# Reshaping a nanobody against a ParE-like toxin domain

A lysine sits just one residue in from the target's amino terminus, and in the starting model the nanobody's CDR1 and CDR3 loops both converge on it. The target is a ParE-like toxin domain-containing protein from Caudoviricetes, and the binder is a 117-residue nanobody (VHH). All structures and binding outcomes here are computational estimates, and none has been measured.

Target sequence: MKKVKVDNTQLRIHFKAQTKVLDKAIRIVKDYNNGSVRARRLGCGLFSVIDVSHNERIVIKNKTLNLMTHEQYNKFVERR

Starting nanobody: QVQLQESGGGLVQAGGSLRLSCKASGIVSSIYLMTWYRQAPGKERELVALIFDNGDIYTVDSVKGRFTISRDNVQNTVYLEMNNLKPEDTAVYYCNAQLSTSDDEYWGQGTQVTVSS

Structure prediction before any mutation:
Amino acid sequence: MKKVKVDNTQLRIHFKAQTKVLDKAIRIVKDYNNGSVRARRLGCGLFSVIDVSHNERIVIKNKTLNLMTHEQYNKFVERR
Amino acid sequence: QVQLQESGGGLVQAGGSLRLSCKASGIVSSIYLMTWYRQAPGKERELVALIFDNGDIYTVDSVKGRFTISRDNVQNTVYLEMNNLKPEDTAVYYCNAQLSTSDDEYWGQGTQVTVSS
């Protein structure tokens, strides 16, 4: 699992993502940190999510941001 | 194990240029991601730019158009070309590497960049 620190936030990368996806994800993390992008709450408030694209999501749990494929995200949600 | 050594820092006047280098040695067969961070006195370490093994890059907005990251996969070296330097760029610059084959990350010792007005 690869990690990039964006501002005071660690972005964990759960798959071998294309660089354009990572570039977009990092920009979204910065916008989330400054309040320009809002995450939607899920799982009785246990986590939040931001859509990156049709095929990728950022899952927010315990102040850690997690870039996942849509399939990884569905499995994460189903196990909750 | 990977060892990283930064070089190329120094004192420069505002508007000037520097080129930082980060040379990787040791077991370097699969470096996937190389990243420059910087830390100014009293501040937290912040992302500056990164480059992947396929050459794709990301550069933060505050230095976009002024800083350029590149890498030489034969020499296992990443560069940060810094142009139009400003006093706010003054910091210790750190190189970070992550391999495709593990979750480990490796850090250099840092190189000081000081930009005088």
């Amino acid at each position: 699992m690869k990690k990039v620190k964006v501002d005071n936030t660690q972005l964990r990368i759960h798959f071998k993502a294309q660089t354009k996806v990572l570039d977009k994800a990092i920009r979204i993390v910065k916008d989330y940190n400054n309040g320009s992008v809002r995450a939607r709450r899920l799982g009785c408030g246990l986590f939040s999510v931001i859509d990156v694209s049709h095929n990728e999501r950022i899952v927010i749990k315990n102040k850690t941001l997690n870039l996942m494929t849509h399939e990884q995200y569905n499995k994460f949600v189903e196990r909750r | 194990q990977v060892q990283l050594q930064e070089s190329g820092g120094g004192l420069v006047q505002a508007g000037g240029s520097l080129r930082l280098s980060c040379k990787a040695s040791g077991i370097v067969s699969s470096i996937y991601l190389m990243t420059w961070y910087r830390q100014a006195p009293g501040k937290e370490r912040e992302l500056v730019a990164l480059i992947f093994d396929n050459g794709d890059i990301y550069t933060v907005d505050s230095v976009k158009g002024r800083f350029t990251i590149s890498r030489d996969n034969v020499q296992n070296t990443v560069y940060l070309e810094m142009n139009n330097l400003k006093p706010e760029d003054t910091a210790v610059y750190y190189c970070n590497a992550q391999l495709s084959t593990s979750d480990d990350e490796y850090w250099g010792q840092g190189t000081q960049v000081t930009v005088s007005s």

Residues are numbered sequentially along each chain, without an antibody numbering scheme. That lysine is the target's Lys2, on a strand that continues through Lys3, Val4 and Lys5 and meets the binder's CDR3 and framework. CDR2 reaches a target helix bearing Thr19, Leu22, Asp23, Ile26 and Arg27. Each round makes one replacement in the parent, the best design so far, and is judged against it.

## Round 1: D56V

The binder's Asp56, in CDR2, lies against target Thr19 and hydrogen-bonds to it. After D56V, the predicted affinity for the target is higher, and this variant becomes the parent.

Val56 rests against target Gln18 and Thr19. The binder's Ile57 gains a backbone hydrogen bond to Thr19, and its Lys64 forms a salt bridge with target Asp23, although its Asp61 also nears that like charge. Valine may suit this spot because it covers threonine's methyl group without the cost of stripping water from a carboxylate.

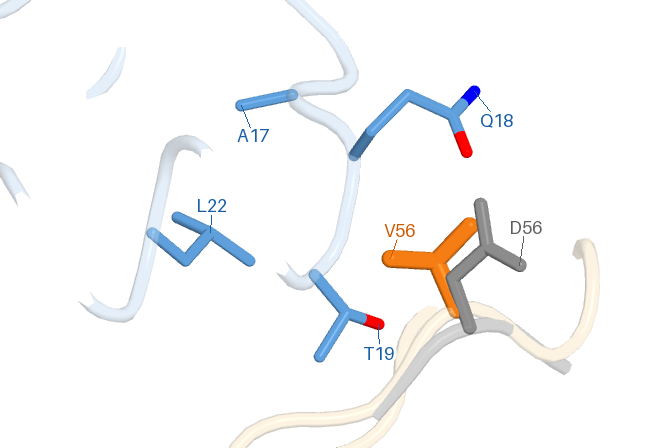
D56V beside target Gln18, Thr19 and Leu22, with the old binder laid onto the new pose, the old side chain gray, the new one orange and target residues blue. Each close-up shows one of several predicted models, with close polar atoms joined by dashes; the text counts only contacts that most of the models share.

## Round 2: F52R

The binder's Phe52, also in CDR2, sits against Leu22 of the target helix. Introduced into this binder, F52R is a large predicted setback for binding.

The variant cannot be placed reliably on the target. A charged guanidinium group is probably a poor substitute for an aromatic ring beside leucine.

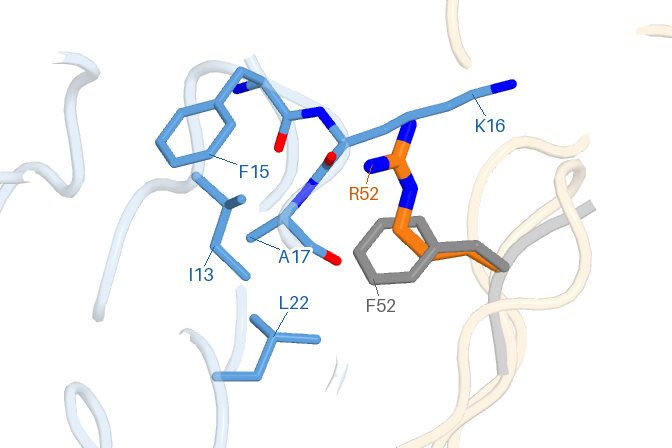
F52R laid onto the parent's pose, near target Ile13, Lys16 and Leu22.

## Round 3: F52V

Valine now replaces the same Phe52 ring next to target Leu22. With F52V installed, the nanobody is expected to prove an inferior binder.

Its position on the target is again uncertain. Valine is nonpolar but much shorter, which suggests that this position needs reach as well as hydrophobicity.

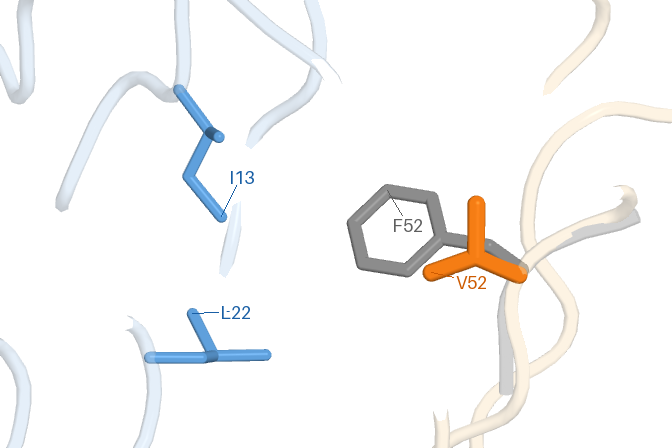
F52V with target Ile13 and Leu22.

## Round 4: L33H

The binder's Leu33, in CDR1, only grazes target Lys2, Lys3 and Val4. After L33H, the computed affinity is much lower.

No dependable binding arrangement emerges. Such light contacts hardly explain the loss, though a polar ring may fit badly where leucine helps shape the surface facing the strand.

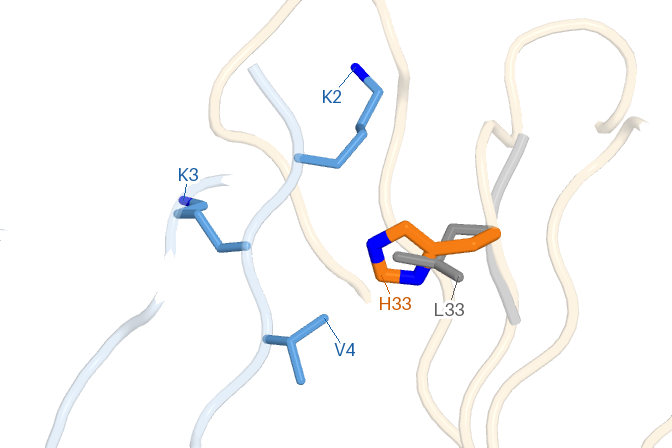
L33H laid onto the parent's pose, beside target Lys2, Lys3 and Val4.

## Round 5: D103L

In the parent, Asp103 of CDR3 hydrogen-bonds through its backbone to target Lys3. The model treats D103L as a major setback for binding.

The docking becomes uncertain. Leucine could make the same backbone bond, so the cause may be a changed loop shape or the loss of negative charge beside a lysine-rich strand.

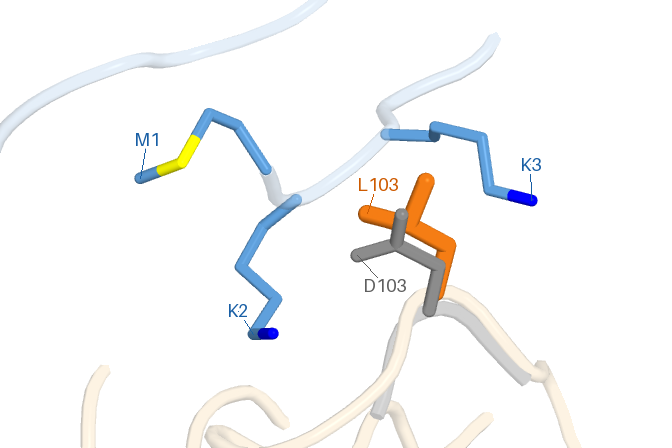
D103L laid onto the parent's pose, with target Met1, Lys2 and Lys3.

## Round 6: Q98E

The binder's Gln98, in CDR3, lies along target Lys2 and Lys3 and hydrogen-bonds to the Lys3 backbone. With Q98E installed, the nanobody is predicted to be a far inferior binder.

The model finds no convincing placement. Glutamate looks attractive near lysines, but it lacks glutamine's amide NH2. If that group donates to a backbone carbonyl, a carboxylate cannot stand in for it.

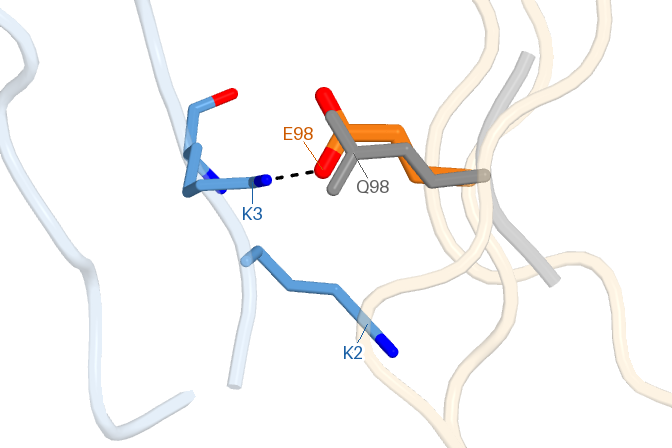
Q98E next to target Lys2 and Lys3.

## Round 7: S102Y

The backbone of the binder's Ser102, in CDR3, hydrogen-bonds to target Lys2. After S102Y, the modelled affinity is much lower.

The complex has no trustworthy geometry to inspect. A bulky ring may crowd the target's terminus or disturb the turn that presents this backbone.

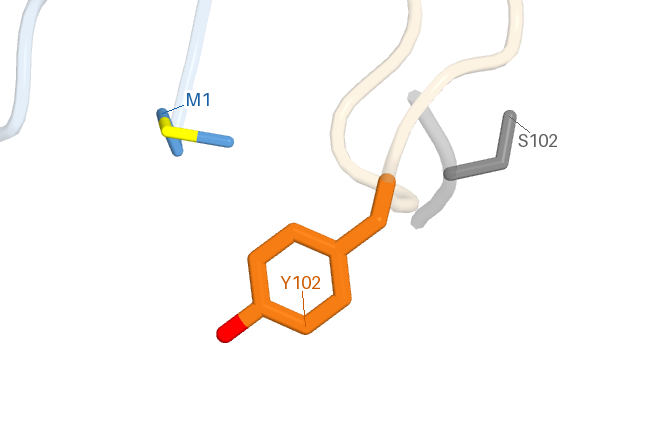
S102Y near target Met1.

## Round 8: Y32S

The binder's Tyr32, in CDR1, touches target Lys2 and Lys16. Introduced into this binder, Y32S is a large predicted improvement, and it joins D56V in the parent.

Ser32 keeps the contact with Lys2 and gives up the one with Lys16. Less contact can evidently be favorable: the ring may crowd these lysines, and removing it may let the surrounding loops settle.

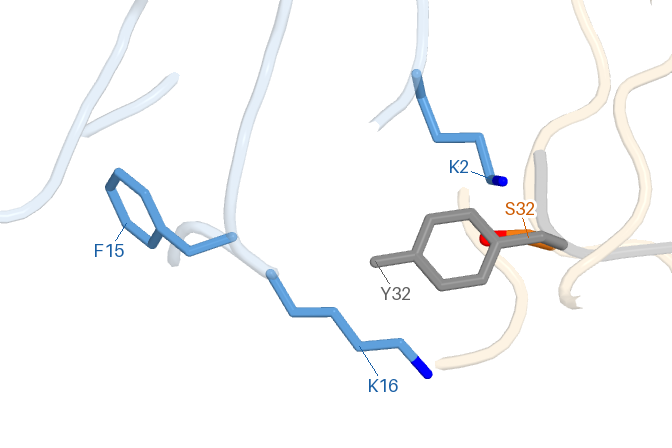
Y32S with target Lys2, Phe15 and Lys16.

## Round 9: I57Y

The binder's Ile57, in CDR2, has only a marginal contact with target Thr19. With I57Y installed, the nanobody is expected to be a roughly equivalent binder, so the parent keeps isoleucine.

Tyr57 likewise just brushes Thr19. The side chain probably points away from the interface, where its size matters little.

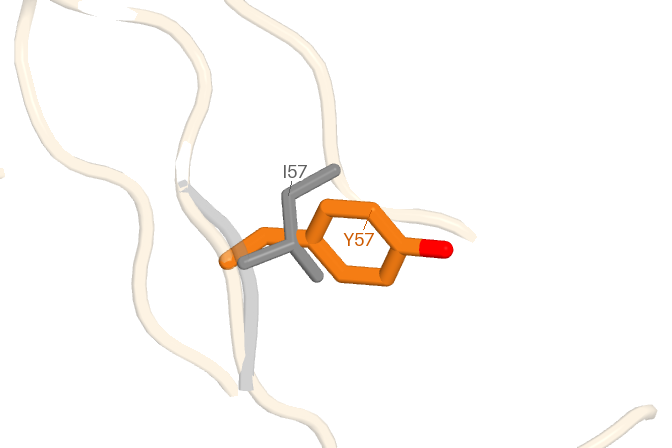
I57Y, with no target residue close enough to be drawn.

## Round 10: S32F

The parent's Ser32 rests against target Lys2. After S32F, the predicted affinity is far lower.

The variant's placement is unreliable. Phenylalanine is tyrosine without the hydroxyl, so the ring's bulk is the likely trouble with both.

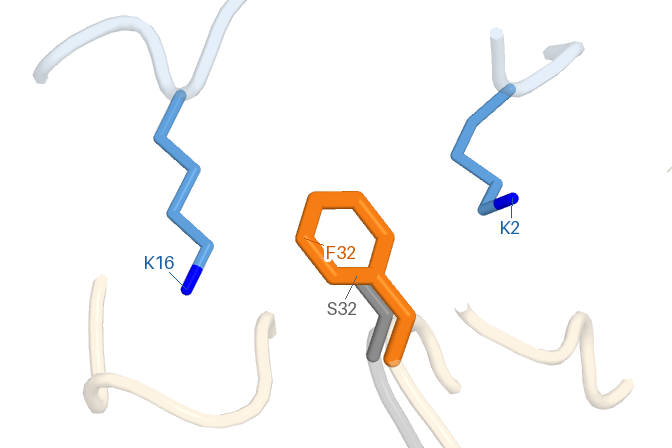
S32F beside target Lys2 and Lys16.

## Round 11: L50I

The binder's Leu50, in CDR2, makes a nonpolar contact with target Val4. Introduced into this binder, L50I is a severe computed setback.

No binding mode is well supported. Isoleucine has the same volume as leucine but branches closer to the backbone, so the fit against Val4 may depend on exact shape.

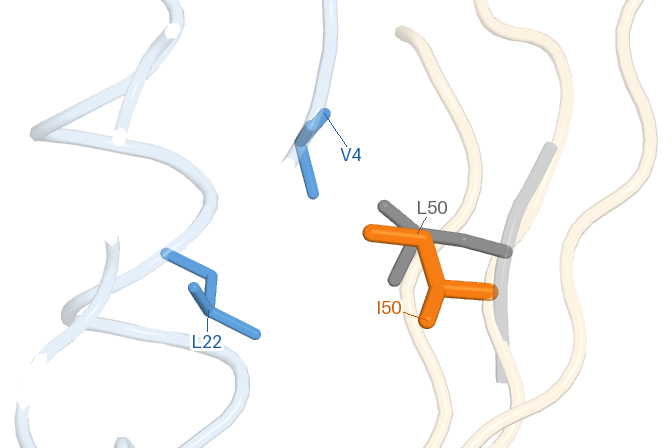
L50I with target Val4 and Leu22.

## Round 12: Q98R

Arginine replaces the binder's Gln98, which contacts target Lys2 and Lys3 and bonds to the Lys3 backbone. With Q98R installed, the nanobody is modelled as a much poorer binder.

The model cannot settle on a complex. Arginine can donate hydrogen bonds, but it is longer and brings positive charge to a positive strand. Neither charge tried here matches the neutral amide.

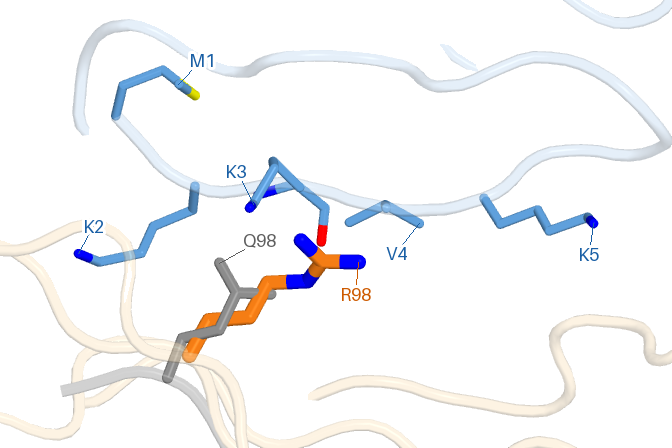
Q98R laid onto the parent's pose, along the target from Met1 to Lys5.

## Round 13: Q98W

Tryptophan now takes the place of Gln98 against target Lys2 and Lys3. After Q98W, the expected affinity is much lower.

The docking is again doubtful. Tryptophan is neutral and has a donor, but its rigid rings probably cannot reproduce the bond to the strand. Together, the replacements suggest that glutamine's size and bonding geometry both matter.

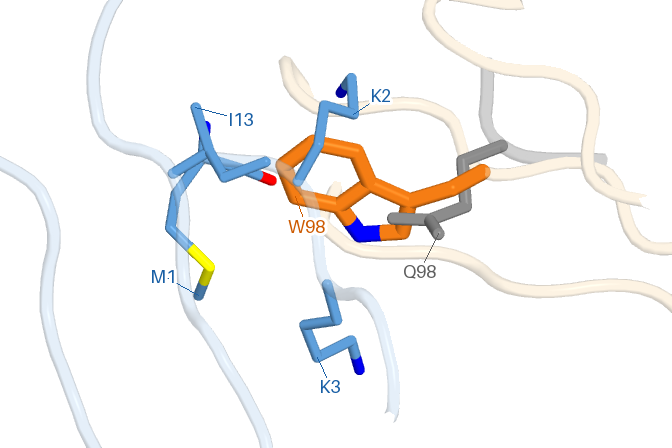
Q98W laid onto the parent's pose, near target Lys2, Lys3 and Ile13.

## Round 14: S100E

The binder's Ser100, in CDR3, makes only glancing contact with target Lys2. Introduced into this binder, S100E is a predicted improvement, and it is carried forward with D56V and Y32S.

Glu100 hydrogen-bonds to Lys2 through its backbone. No salt bridge appears, so the carboxylate may help through general attraction to the nearby lysines or by favoring a suitable loop shape.

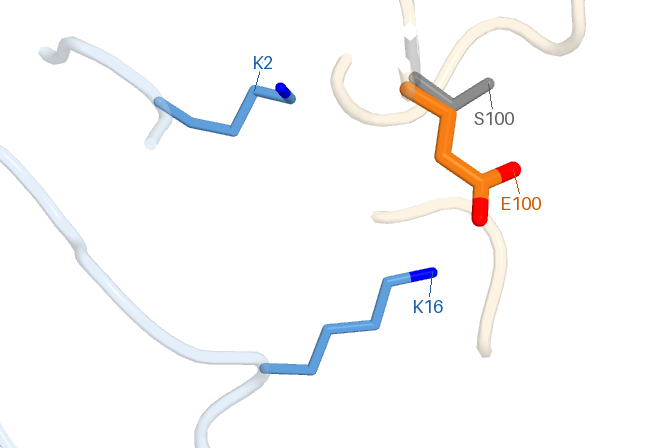
S100E with target Lys2 and Lys16.

## Round 15: F52S

In this parent, Phe52 touches both Lys2 and Leu22 of the target. With F52S installed, the nanobody is predicted to be a far inferior binder.

Ser52 holds no consistent target contact. The binder's Leu50 picks up Leu22, but its Ser32 loses touch with target Lys2, and its Leu99 and Glu100 lose their backbone bonds to that lysine. The large nonpolar ring seems to brace strand and helix together, which arginine, valine and serine may each be unable to do.

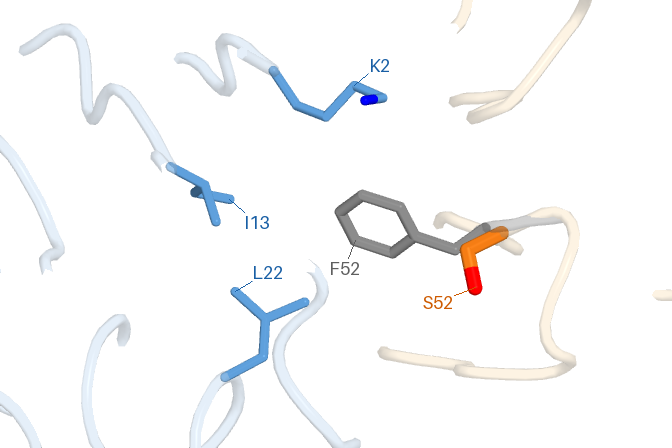
F52S with target Lys2, Ile13 and Leu22.

## Round 16: E105L

The binder's Glu105, in CDR3, lies against target Lys3. After E105L, the computed affinity is lower.

Leu105 makes no lasting contact. The binder's Arg45 gains a backbone bond to target Lys5, while its Ser102 and Asp103 lose theirs to Lys2 and Lys3. The acidic side chain may help hold this end of CDR3 against the basic strand.

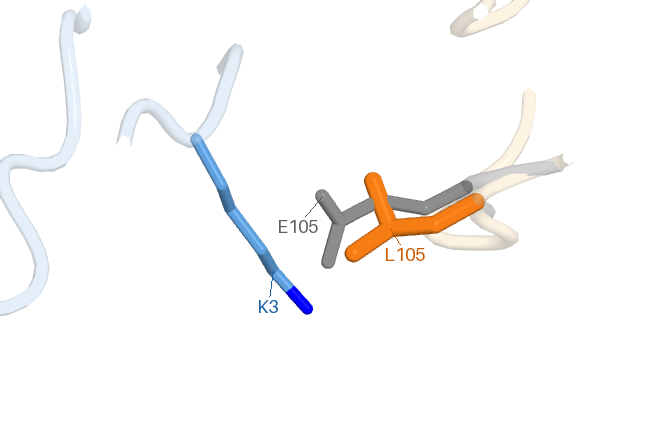
E105L beside target Lys3.

## Round 17: L33S

The binder's Leu33 now leans directly on target Lys2. Introduced into this binder, L33S is a large predicted setback.

The nanobody shifts on the target. Ser33 touches target Val4, both it and Ser32 bond to the target's Lys3 backbone, and the binder's Tyr37 bonds to the backbone of target Asp7. However, the binder loses Ser32's contact with Lys2, Leu47's contact with Val4 and Asp53's salt bridge with Lys16. Given the histidine result too, nonpolar leucine probably helps keep the strand aligned.

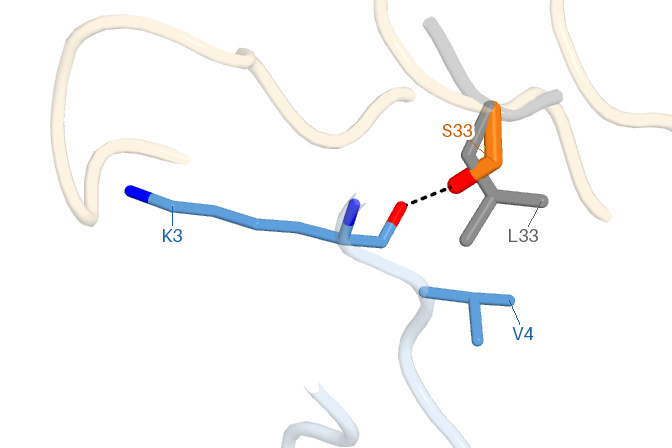
L33S with target Lys3 and Val4, the old binder laid onto the new pose.

## Round 18: E100W

The parent's Glu100 bonds through its backbone to target Lys2. With E100W installed, the nanobody is expected to prove a much weaker binder.

Trp100 merely skims Lys2, and the binder's Ser32 and Ser102 lose their contacts with it. At the helix, the binder's Ile57 gains a backbone bond to target Thr19, while its Asp61 nears the like charge of Asp23. Tryptophan removes the negative charge and adds bulk, either of which could unsettle the loop.

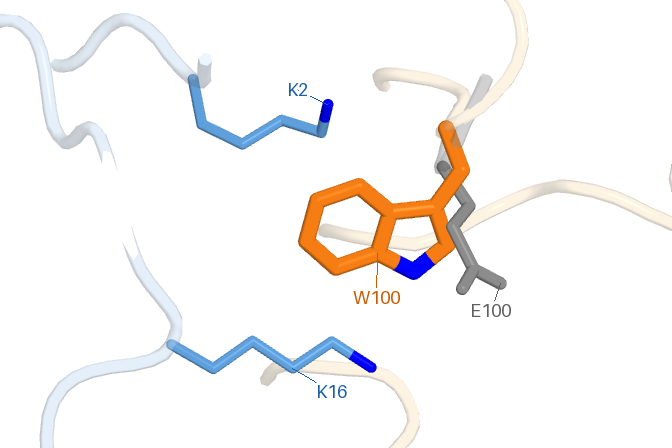
E100W near target Lys2 and Lys16.

## Round 19: S32Y

Tyrosine returns in place of the binder's Ser32, which touches target Lys2, this time with Glu100 present. After S32Y, the predicted affinity is far lower.

Tyr32 again reaches target Lys2 and Lys16, but the binder loses Phe52's contact with Lys2, Gln98's side-on contact with Lys3 and Glu100's backbone bond to Lys2. This supports the inference that a ring here displaces more useful interactions.

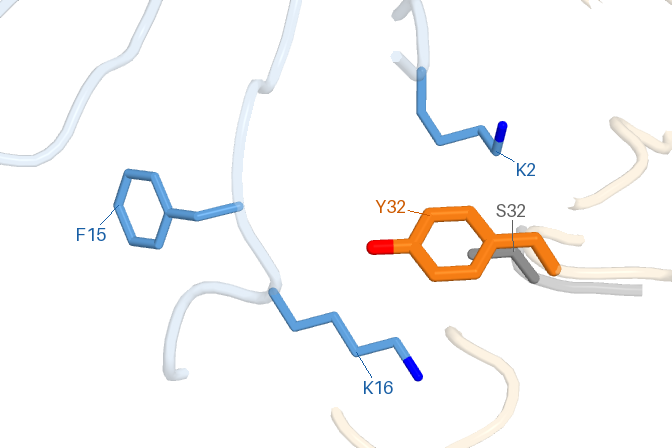
S32Y with target Lys2, Phe15 and Lys16.

## The resulting design

The best design is the one from round 14, carrying Y32S, D56V and S100E. Its interface is modelled with confidence, and it is predicted to bind far better than the starting nanobody.

Final sequence: QVQLQESGGGLVQAGGSLRLSCKASGIVSSISLMTWYRQAPGKERELVALIFDNGVIYTVDSVKGRFTISRDNVQNTVYLEMNNLKPEDTAVYYCNAQLETSDDEYWGQGTQVTVSS

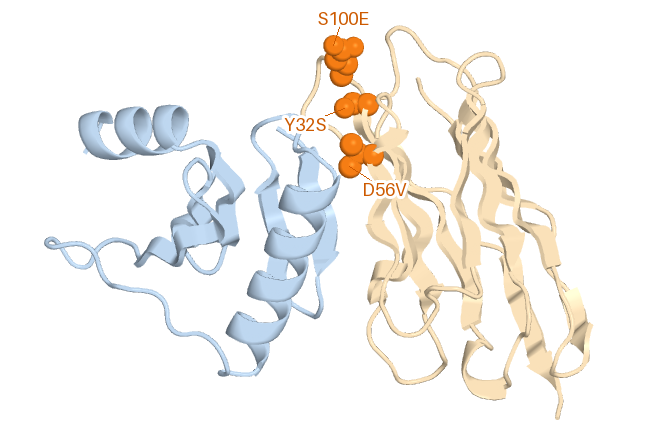
The whole final complex, with the target pale blue, the binder pale orange and the side chains that differ from the start as orange spheres.

## What this target wants from a binder

The predictions favor a close fit around the target's Lys2 and Lys3. CDR3 supplies backbone hydrogen bonds from Leu99, Glu100, Ser102 and Asp103, and a neutral amide, Gln98, bonds to the strand's backbone. Acidic side chains are preferred at binder positions 100, 103 and 105, and small serines at 32 and 102.

They also favor nonpolar side chains of particular shapes: Leu33 against target Lys2, Leu50 against Val4, the Phe52 ring between Lys2 and Leu22, and Val56 against Gln18 and Thr19. Binder position 57 tolerates either isoleucine or tyrosine.

Other modelled contacts go untested by replacement. The binder's Tyr37, Leu47 and Tyr58 meet target Lys5, Val4 and the Asp23/Ile26 patch, respectively. Its Glu44, Asp53, Asp61 and Lys64 form salt bridges with target Lys5, Lys16, Arg27 and Asp23, in that order.

In the binder, the predictions argue against aromatic bulk at 32, 98, 100 and 102, either charge at 98, and polar side chains at 33. They also disfavor a small or charged residue at 52, isoleucine at 50, and leucine in place of the acids at 103 and 105.